# Shaping a minibinder against a MerR family regulator

A tyrosine on one of the target's helices offers a binder both a flat aromatic ring and a hydroxyl for hydrogen bonding. It belongs to a MerR family transcriptional regulator from Lactobacillus, of which this sequence may be a single domain.

Target sequence: MPTKKLLSISEFAKIAQTTRRTLIFYDQKDIFKPAKIAKNGYRYYSYGQLYQIGFILGLRDLGLSVEEIKDYLSDDSSDALNKKLIP

Starting binder: MSEEEEKEEILEEIVSEFIKDIEKRYNIKISPSERKQILNLRKEAVLEGKDVGIDLIDLILEIAKKQGADEKKVKLHFYFMKRAEKIVKRLFQ

Structure prediction before any mutation:
Amino acid sequence: MPTKKLLSISEFAKIAQTTRRTLIFYDQKDIFKPAKIAKNGYRYYSYGQLYQIGFILGLRDLGLSVEEIKDYLSDDSSDALNKKLIP
Amino acid sequence: MSEEEEKEEILEEIVSEFIKDIEKRYNIKISPSERKQILNLRKEAVLEGKDVGIDLIDLILEIAKKQGADEKKVKLHFYFMKRAEKIVKRLFQ
């Protein structure tokens, strides 16, 4: 049975140029969740998730708070956020 | 599996997630032929080092225009993607 290759939180953090602490925080805030959490609590991520983590980190680089990112990803306030980012 | 084949599978997985996200966020549908075009442009940029970033943006904007999506929001999406593009390019270097 073929399975997609999964990355440990340490491997994923290195590739995404972020930290394990940041990824755990994003999971706790429900803005970026692992692809799988094993029974022992270990977090695993997929290569496909590199797109989304990069997008989130990019928004953080531009100064958005975690809560603003959460709102943007949920469709609720994208017009308001666009006004903030475009003077 | 060769290293090159593994790189192509990984890139396809990343491109597939990108396509799913923009389809959902902007309520557009990307056809199988358009998906192939997007994937080919990403392979050219990442695996061959070609500068086709404008070609990808133009392709997505044309798809969005034909389906009535908000072109300004789609353009802004690409502005927000710059960190993701760096991560993907570095992965394959």
């Amino acid at each position: 049975m073929p399975t997609k290759k999964l990355l440990s939180i340490s491997e994923f953090a290195k590739i995404a140029q972020t930290t394990r602490r940041t990824l755990i925080f994003y999971d706790q805030k429900d803005i970026f969740k692992p692809a799988k959490i094993a029974k022992n609590g270990y977090r695993y991520y997929s290569y496909g998730q590199l797109y989304q983590i990069g997008f989130i980190l990019g928004l953080r680089d531009l100064g958005l708070s975690v809560e603003e990112i959460k709102d943007y990803l949920s469709d609720d306030s994208s017009d308001a956020l666009n006004k903030k980012l475009i003077p | 599996m060769s290293e090159e084949e593994e790189k192509e599978e990984i890139l396809e997985e990343i491109v597939s997630e990108f396509i799913k996200d923009i389809e959902k966020r902007y309520n557009i549908k990307i056809s199988p032929s358009e998906r192939k075009q997007i994937l080919n442009l990403r392979k050219e940029a990442v695996l061959e080092g070609k500068d086709v970033g404008i070609d990808l943006i133009d392709l997505i904007l044309e798809i969005a225009k034909k389906q009535g999506a908000d072109e300004k929001k789609v353009k802004l999406h690409f502005y927000f993607m710059k960190r993701a593009e760096k991560i993907v390019k570095r992965l394959f270097q």

That tyrosine is the target's Y51, and the 93-residue binder faces the site with its first and fourth helices. Each step mutates the running best, initially the starting binder, and is compared with it. All structures here are predictions, and the binding outcomes are computed from them rather than measured.

## Step 1: I14L+Y79W

Problem: What does I14L in helix 1 do together with Y79W in helix 4?

Solution: The modelled interaction gets much weaker. Leucine settles against the target's G48 and Y51, which isoleucine only grazes, but tryptophan loses the tyrosine's contact with target L62 and finds no lasting partner. Either mutation could be responsible, and neither is kept.

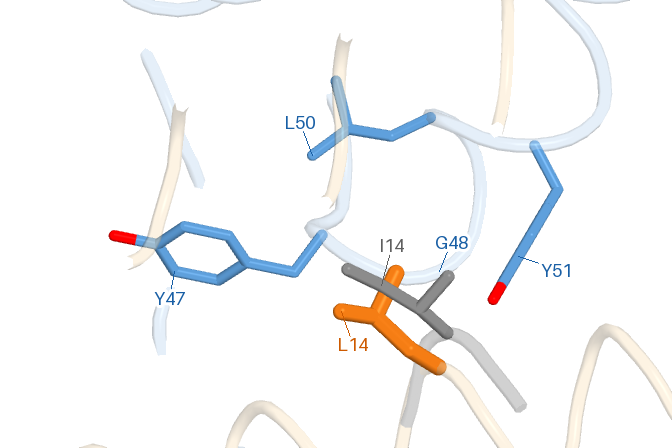
I14L beside target Y47, G48, L50 and Y51, with the old side chain gray, the new one orange and target residues blue. Here and below, any dashes link polar atoms that lie close in one sampled model; the discussion ignores those that don't recur across predictions.

## Step 2: L91V

Problem: How does the binder fare with L91V, near the end of helix 4?

Solution: Computed binding goes down. Leucine touches both I15 and Y47 of the target, whereas the shorter valine reaches only Y47, probably leaving this hydrophobic patch less well covered. Binder D21 also loses its hydrogen bond to target Y51. Leucine stays.

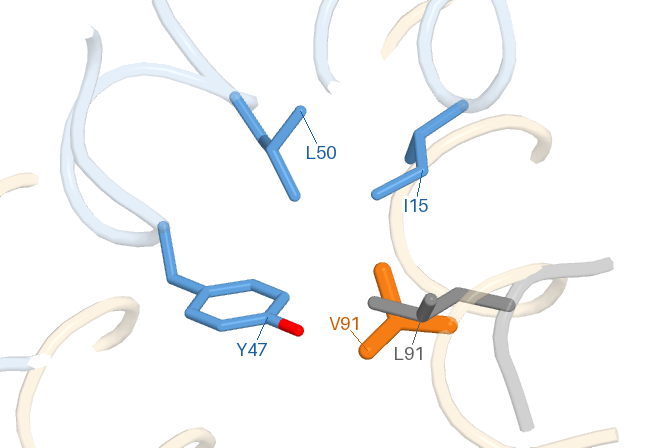
L91V with target I15, Y47 and L50.

## Step 3: K73N

Problem: What happens when K73N removes a charge from helix 4?

Solution: The mutation is predicted to be tolerated, with no real gain. A salt bridge to target D79 gives way to hydrogen bonds with D79 and N82, while binder D70 ends up near the like-charged D79. These changes may roughly cancel, and the running best is unchanged.

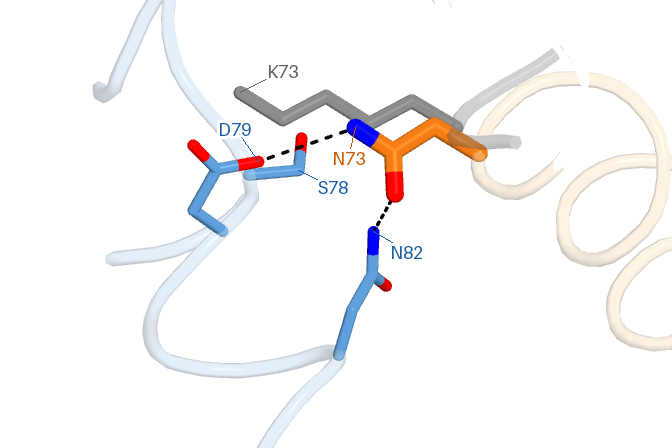
K73N with target S78, D79 and N82.

## Step 4: I14V

Problem: Does trimming one carbon from helix 1, with I14V, make a difference?

Solution: It is predicted to diminish binding. Both side chains merely brush the target around Y47, G48 and Y51, so direct contacts explain little. The salt bridge from binder E6 to target K5 disappears, hinting that isoleucine helps position the helix. Valine is dropped.

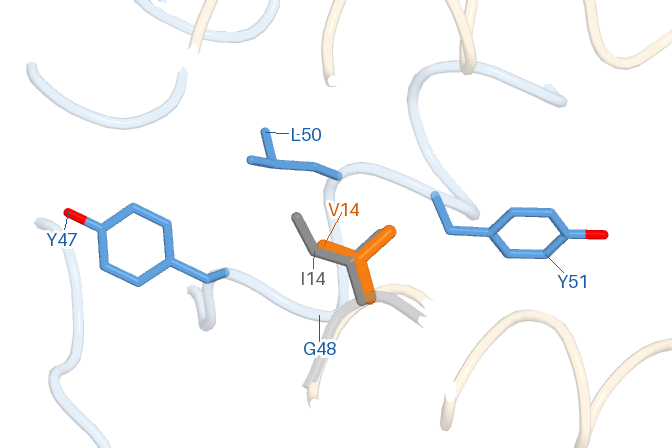
I14V with target Y47, G48, L50 and Y51.

## Step 5: H77F

Problem: What comes of exchanging one ring for another in helix 4, with H77F?

Solution: Computed binding falls sharply. Histidine hydrogen-bonds to target Y51 and rests against F55. Phenylalanine cannot form that bond and hardly meets Y51, and binder M81 loses hold of the same tyrosine. A polar ring seems to suit this spot, so histidine remains.

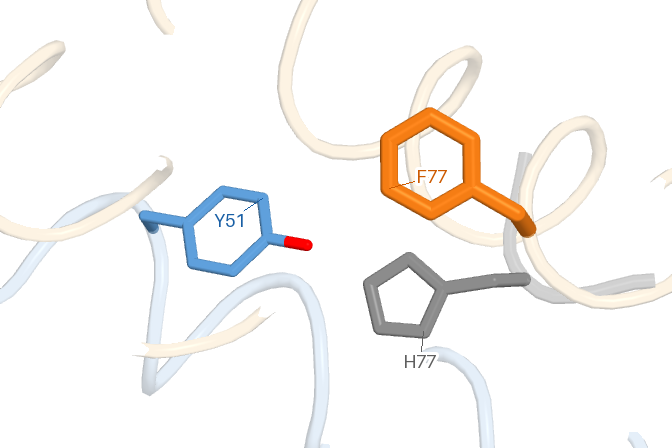
H77F near target Y51, with the old binder laid onto the new pose.

## Step 6: E13R+L91K

Problem: What follows from adding positive charges to helices 1 and 4 with E13R+L91K?

Solution: The pair is predicted to be highly damaging. No reliable pose emerges, so new contacts cannot be read. The original glutamate lies against target Y47 and G48, bonding to the G48 backbone, and the leucine covers I15 and Y47. A charge on that greasy patch may be costly, but the effects cannot be separated. Both are discarded.

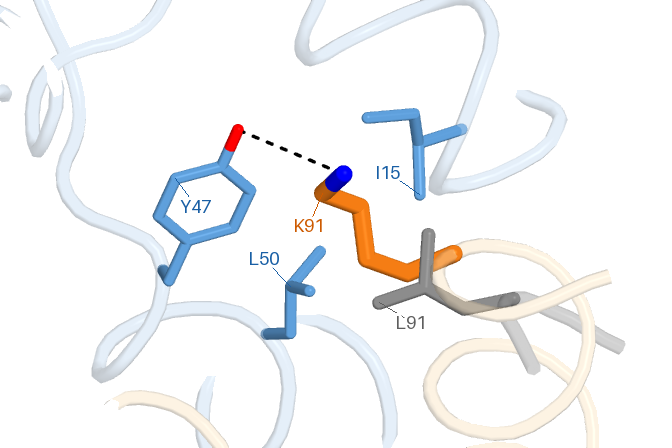
L91K with target I15, Y47 and L50.

## Step 7: E13N+F18I

Problem: How does helix 1 respond to the smaller side chains of E13N+F18I?

Solution: The modelled interaction becomes far weaker. Asparagine gives up the glutamate's contacts with target Y47 and G48, including the backbone hydrogen bond. Isoleucine still touches target Y51, though without phenylalanine's ring. Either loss could matter, and the pair is set aside.

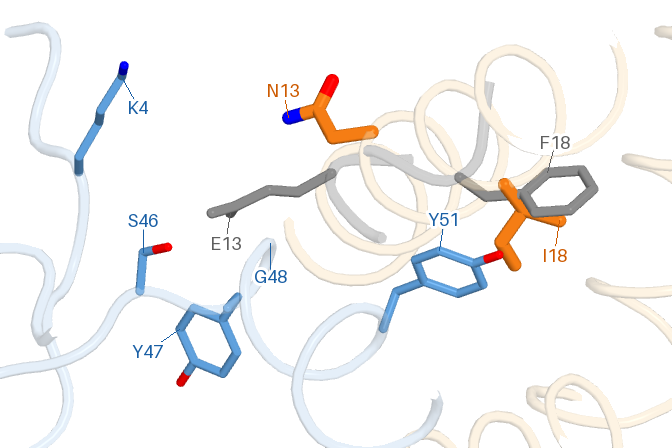
E13N+F18I with target K4, S46, Y47, G48 and Y51.

## Step 8: A84Q

Problem: What is the effect of A84Q, a longer, polar side chain in helix 4?

Solution: Computed binding holds about level. Glutamine keeps alanine's contact with target G54 and also reaches Y51. There appears to be room for it, but the extra contact brings no clear benefit and the mutation is not adopted.

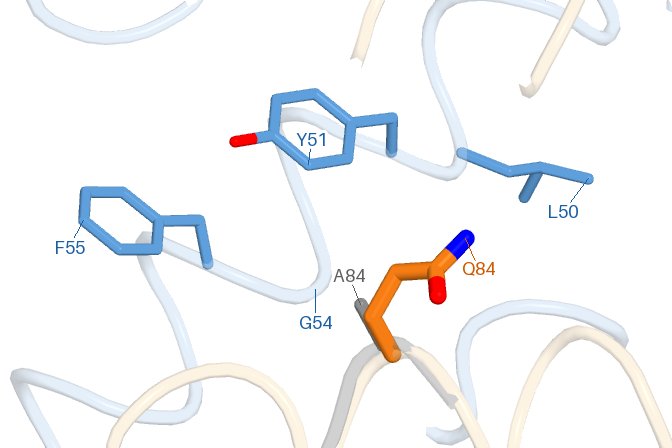
A84Q with target L50, Y51, G54 and F55.

## Step 9: I87L+L91Y

Problem: Where does I87L+L91Y, late in helix 4, leave the design?

Solution: It is predicted to diminish binding greatly. Residue 87 keeps target A16 but trades I15 and L50 for Q17. The new tyrosine retains target I15 and Y47 and adds a hydrogen bond to Y47, yet binder D21 and H77 both lose theirs to Y51. Reshaping this end may unsettle the centre of the interface. Neither mutation is retained.

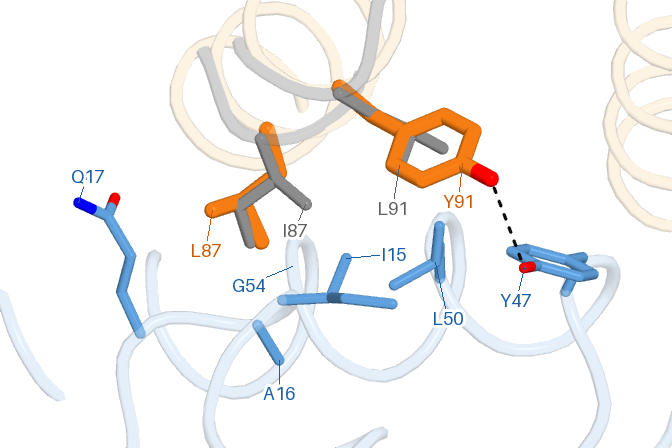
I87L+L91Y with target I15, A16, Q17, Y47, L50 and G54.

## Step 10: R42W

Problem: What does R42W, an aromatic residue in helix 2, change?

Solution: The modelled interaction gets stronger. Neither arginine nor tryptophan makes steady contact with the target, so the contacts do not explain the gain. An indirect effect on the binder's own packing is possible. R42W joins the running best.

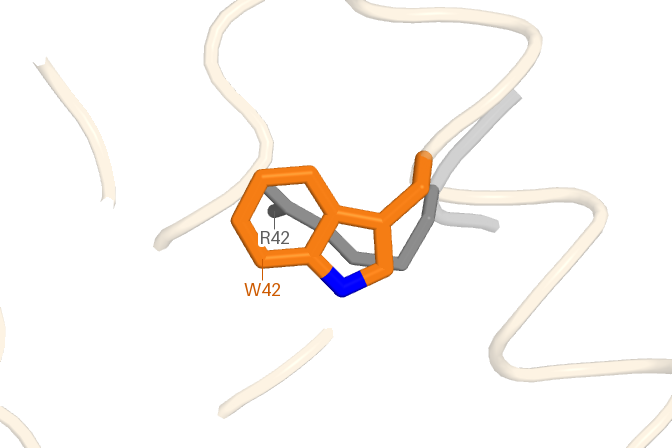
R42W, with no target residue close enough to be drawn.

## Step 11: E13M+E17D

Problem: What results from replacing two helix 1 glutamates through E13M+E17D?

Solution: The combination is predicted to be damaging. Methionine keeps target Y47 but loses K4 and G48. Aspartate, a carbon shorter than glutamate, keeps target G48 but no longer touches Y51 or hydrogen-bonds to Q52. Both glutamates stay.

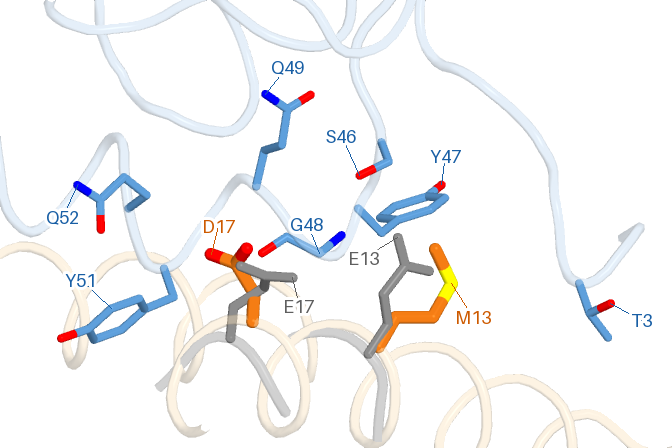
E13M+E17D with target T3, S46, Y47, G48, Q49, Y51 and Q52.

## Step 12: E13M+K72P

Problem: And if E13M is paired with K72P in helix 4?

Solution: Computed binding is essentially unchanged. Methionine again touches only target Y47, and proline gives up the lysine's contact with target I86. These contacts look dispensable, which points to E17D as the likelier cause in step 11, although it is never tested alone. The running best stands.

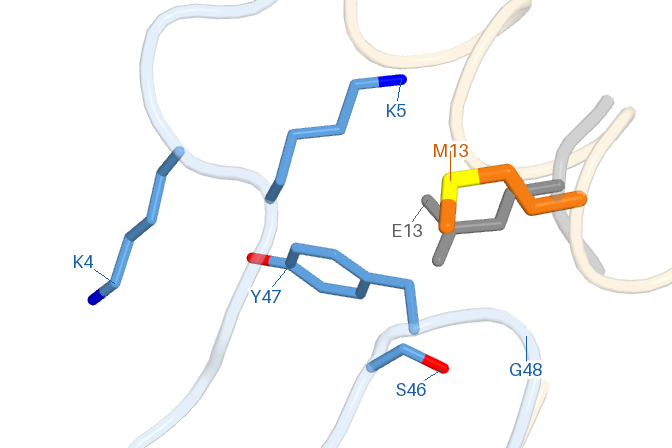
E13M with target K4, K5, S46, Y47 and G48.

## Step 13: F80V+A84P

Problem: How does F80V+A84P, one turn apart in helix 4, work out?

Solution: The pair is predicted to boost binding. Valine keeps target F55, L59 and L62, exchanging Y72 and L85 for G58 and L81. Proline keeps target G54 and moves from Y51 to F55. Binder L76 and Y79 take up target L85, while the salt bridge from binder K73 to D79 goes.

Compact nonpolar residues may fit closely against this target helix, whose glycines leave space. Neither mutation can be credited alone, and both are carried forward.

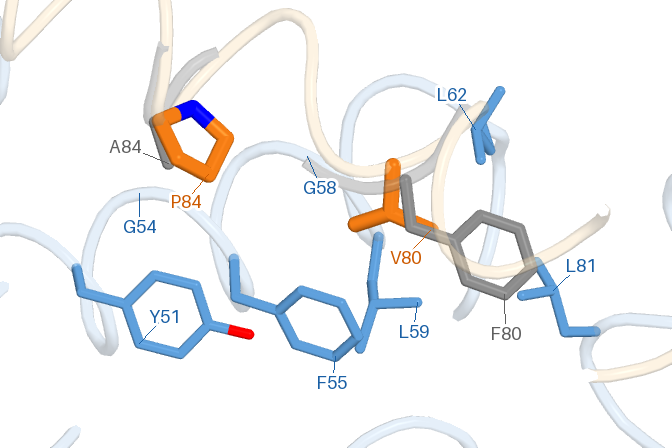
F80V+A84P with target Y51, G54, F55, G58, L59, L62 and L81.

## Step 14: R25K+V88I

Problem: What do the conservative swaps R25K in helix 1 and V88I in helix 4 produce?

Solution: The modelled interaction stays much the same. Lysine loses arginine's hydrogen bond to the backbone of target Y72, but still lies against that residue and adds F55. Position 88 has no steady target partner in either form. The pair is not taken up.

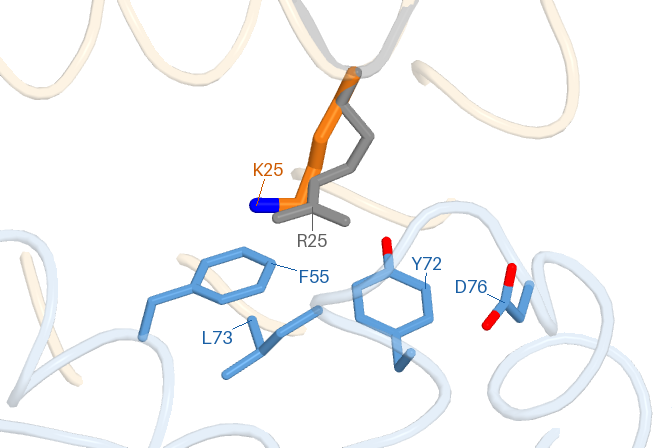
R25K with target F55, Y72, L73 and D76.

## Step 15: I14W+R83H

Problem: What happens with new rings in helices 1 and 4, from I14W+R83H?

Solution: Computed binding drops steeply. Tryptophan presses on target L50 and Y51, but histidine loses arginine's salt bridge to D61 and its packing along G54, L57 and G58. Binder P84 also lifts away from target G54 and F55. Added bulk, lost charge or both may be to blame, and neither mutation is kept.

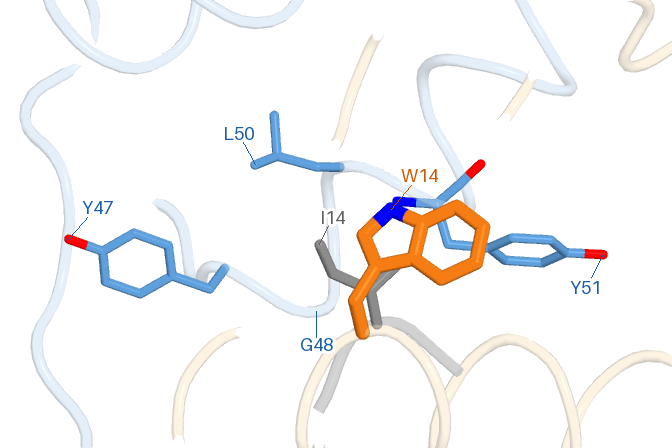
I14W with target Y47, G48, L50 and Y51.

## Step 16: M81V

Problem: How does M81V, a short branched residue in helix 4, perform?

Solution: It is predicted to be very damaging. Methionine extends to target Y51, while valine makes no lasting target contact. Binder P84 now touches Y51, apparently without making up for it. A long, flexible side chain seems needed, and methionine is retained.

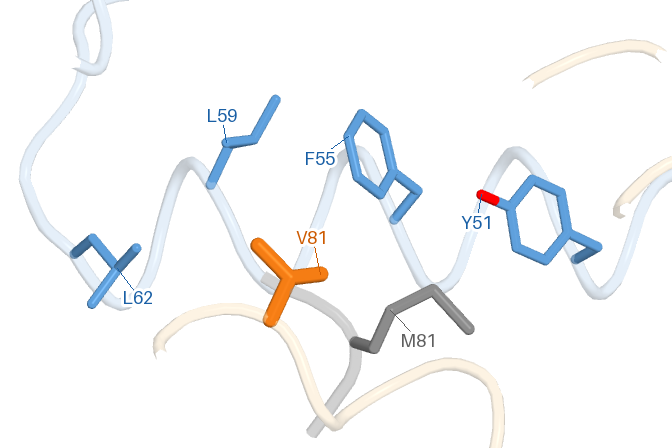
M81V with target Y51, F55, L59 and L62.

## Step 17: R25Q

Problem: What does a neutral residue at position 25 of helix 1, R25Q, do?

Solution: The modelled interaction gets far weaker. Glutamine only skims target Y72, L73 and D75, losing arginine's packing and backbone bond at Y72. Binder D21 also loses its hydrogen bond to target Y51. Since lysine is tolerated in step 14, length or positive charge near the target's aspartates probably matters more than the bond to Y72. Arginine stays.

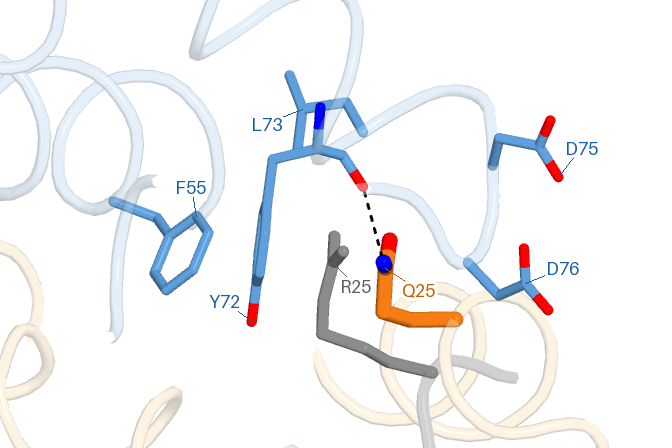
R25Q with target F55, Y72, L73, D75 and D76.

## Step 18: I87T+L91I

Problem: What is the outcome of I87T+L91I toward the end of helix 4?

Solution: Computed binding goes down a long way. The smaller, polar threonine leaves target A16 and L50 and scarcely reaches I15. Isoleucine at 91 keeps target I15 and Y47 and adds L50, but binder R83 loses its salt bridge to D61. Poorer packing at 87 is a plausible cause, though not an isolated one. Both mutations are dropped.

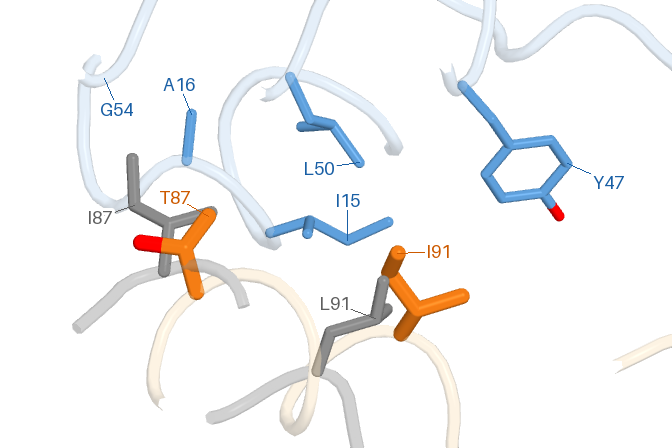
I87T+L91I with target I15, A16, Y47, L50 and G54.

## The overall best

The best design is the one from step 13, carrying R42W+F80V+A84P. It is predicted to bind more strongly than the start, with a confidently modelled interface.

Final binder: MSEEEEKEEILEEIVSEFIKDIEKRYNIKISPSERKQILNLWKEAVLEGKDVGIDLIDLILEIAKKQGADEKKVKLHFYVMKRPEKIVKRLFQ

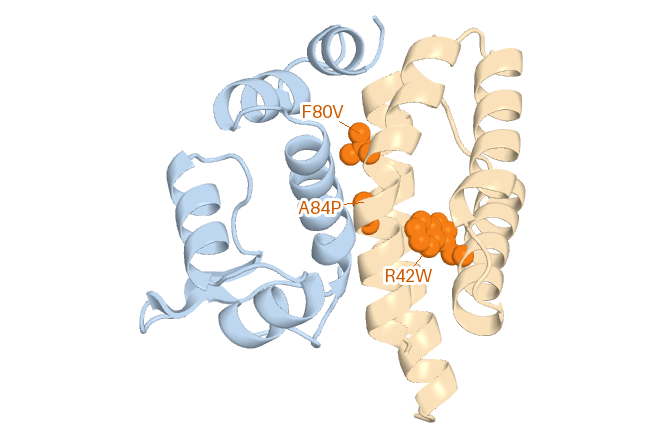
The final complex, with the target pale blue, the binder pale orange and side chains that differ from the start as orange spheres.

## What this target wants

The predictions favor surrounding target Y51 with hydrogen-bonding partners, binder D21 and H77, and with packing from binder E17, F18 and M81. Single mutations support keeping histidine at 77, methionine at 81 and isoleucine at 14. Position 25 does best with a long, positive side chain beside target Y72.

Along helix 4, they favor compact V80 and P84 together against target G54, F55 and G58, with binder R83 reaching target D61. Hydrophobic I87 and L91 cover the target patch formed by I15, A16, Y47 and L50, although the evidence for 83 and 87 comes only from paired mutations. Tryptophan at 42 helps computed binding without a steady target contact, and binder positions 72, 73 and 88 appear more forgiving.

The changes to avoid, on these predictions, are shortening binder residues 14, 81 or 91, putting glutamine at 25, and replacing the polar ring at 77 with a nonpolar one. A new contact seldom pays when existing ones around target Y51 or D61 are lost.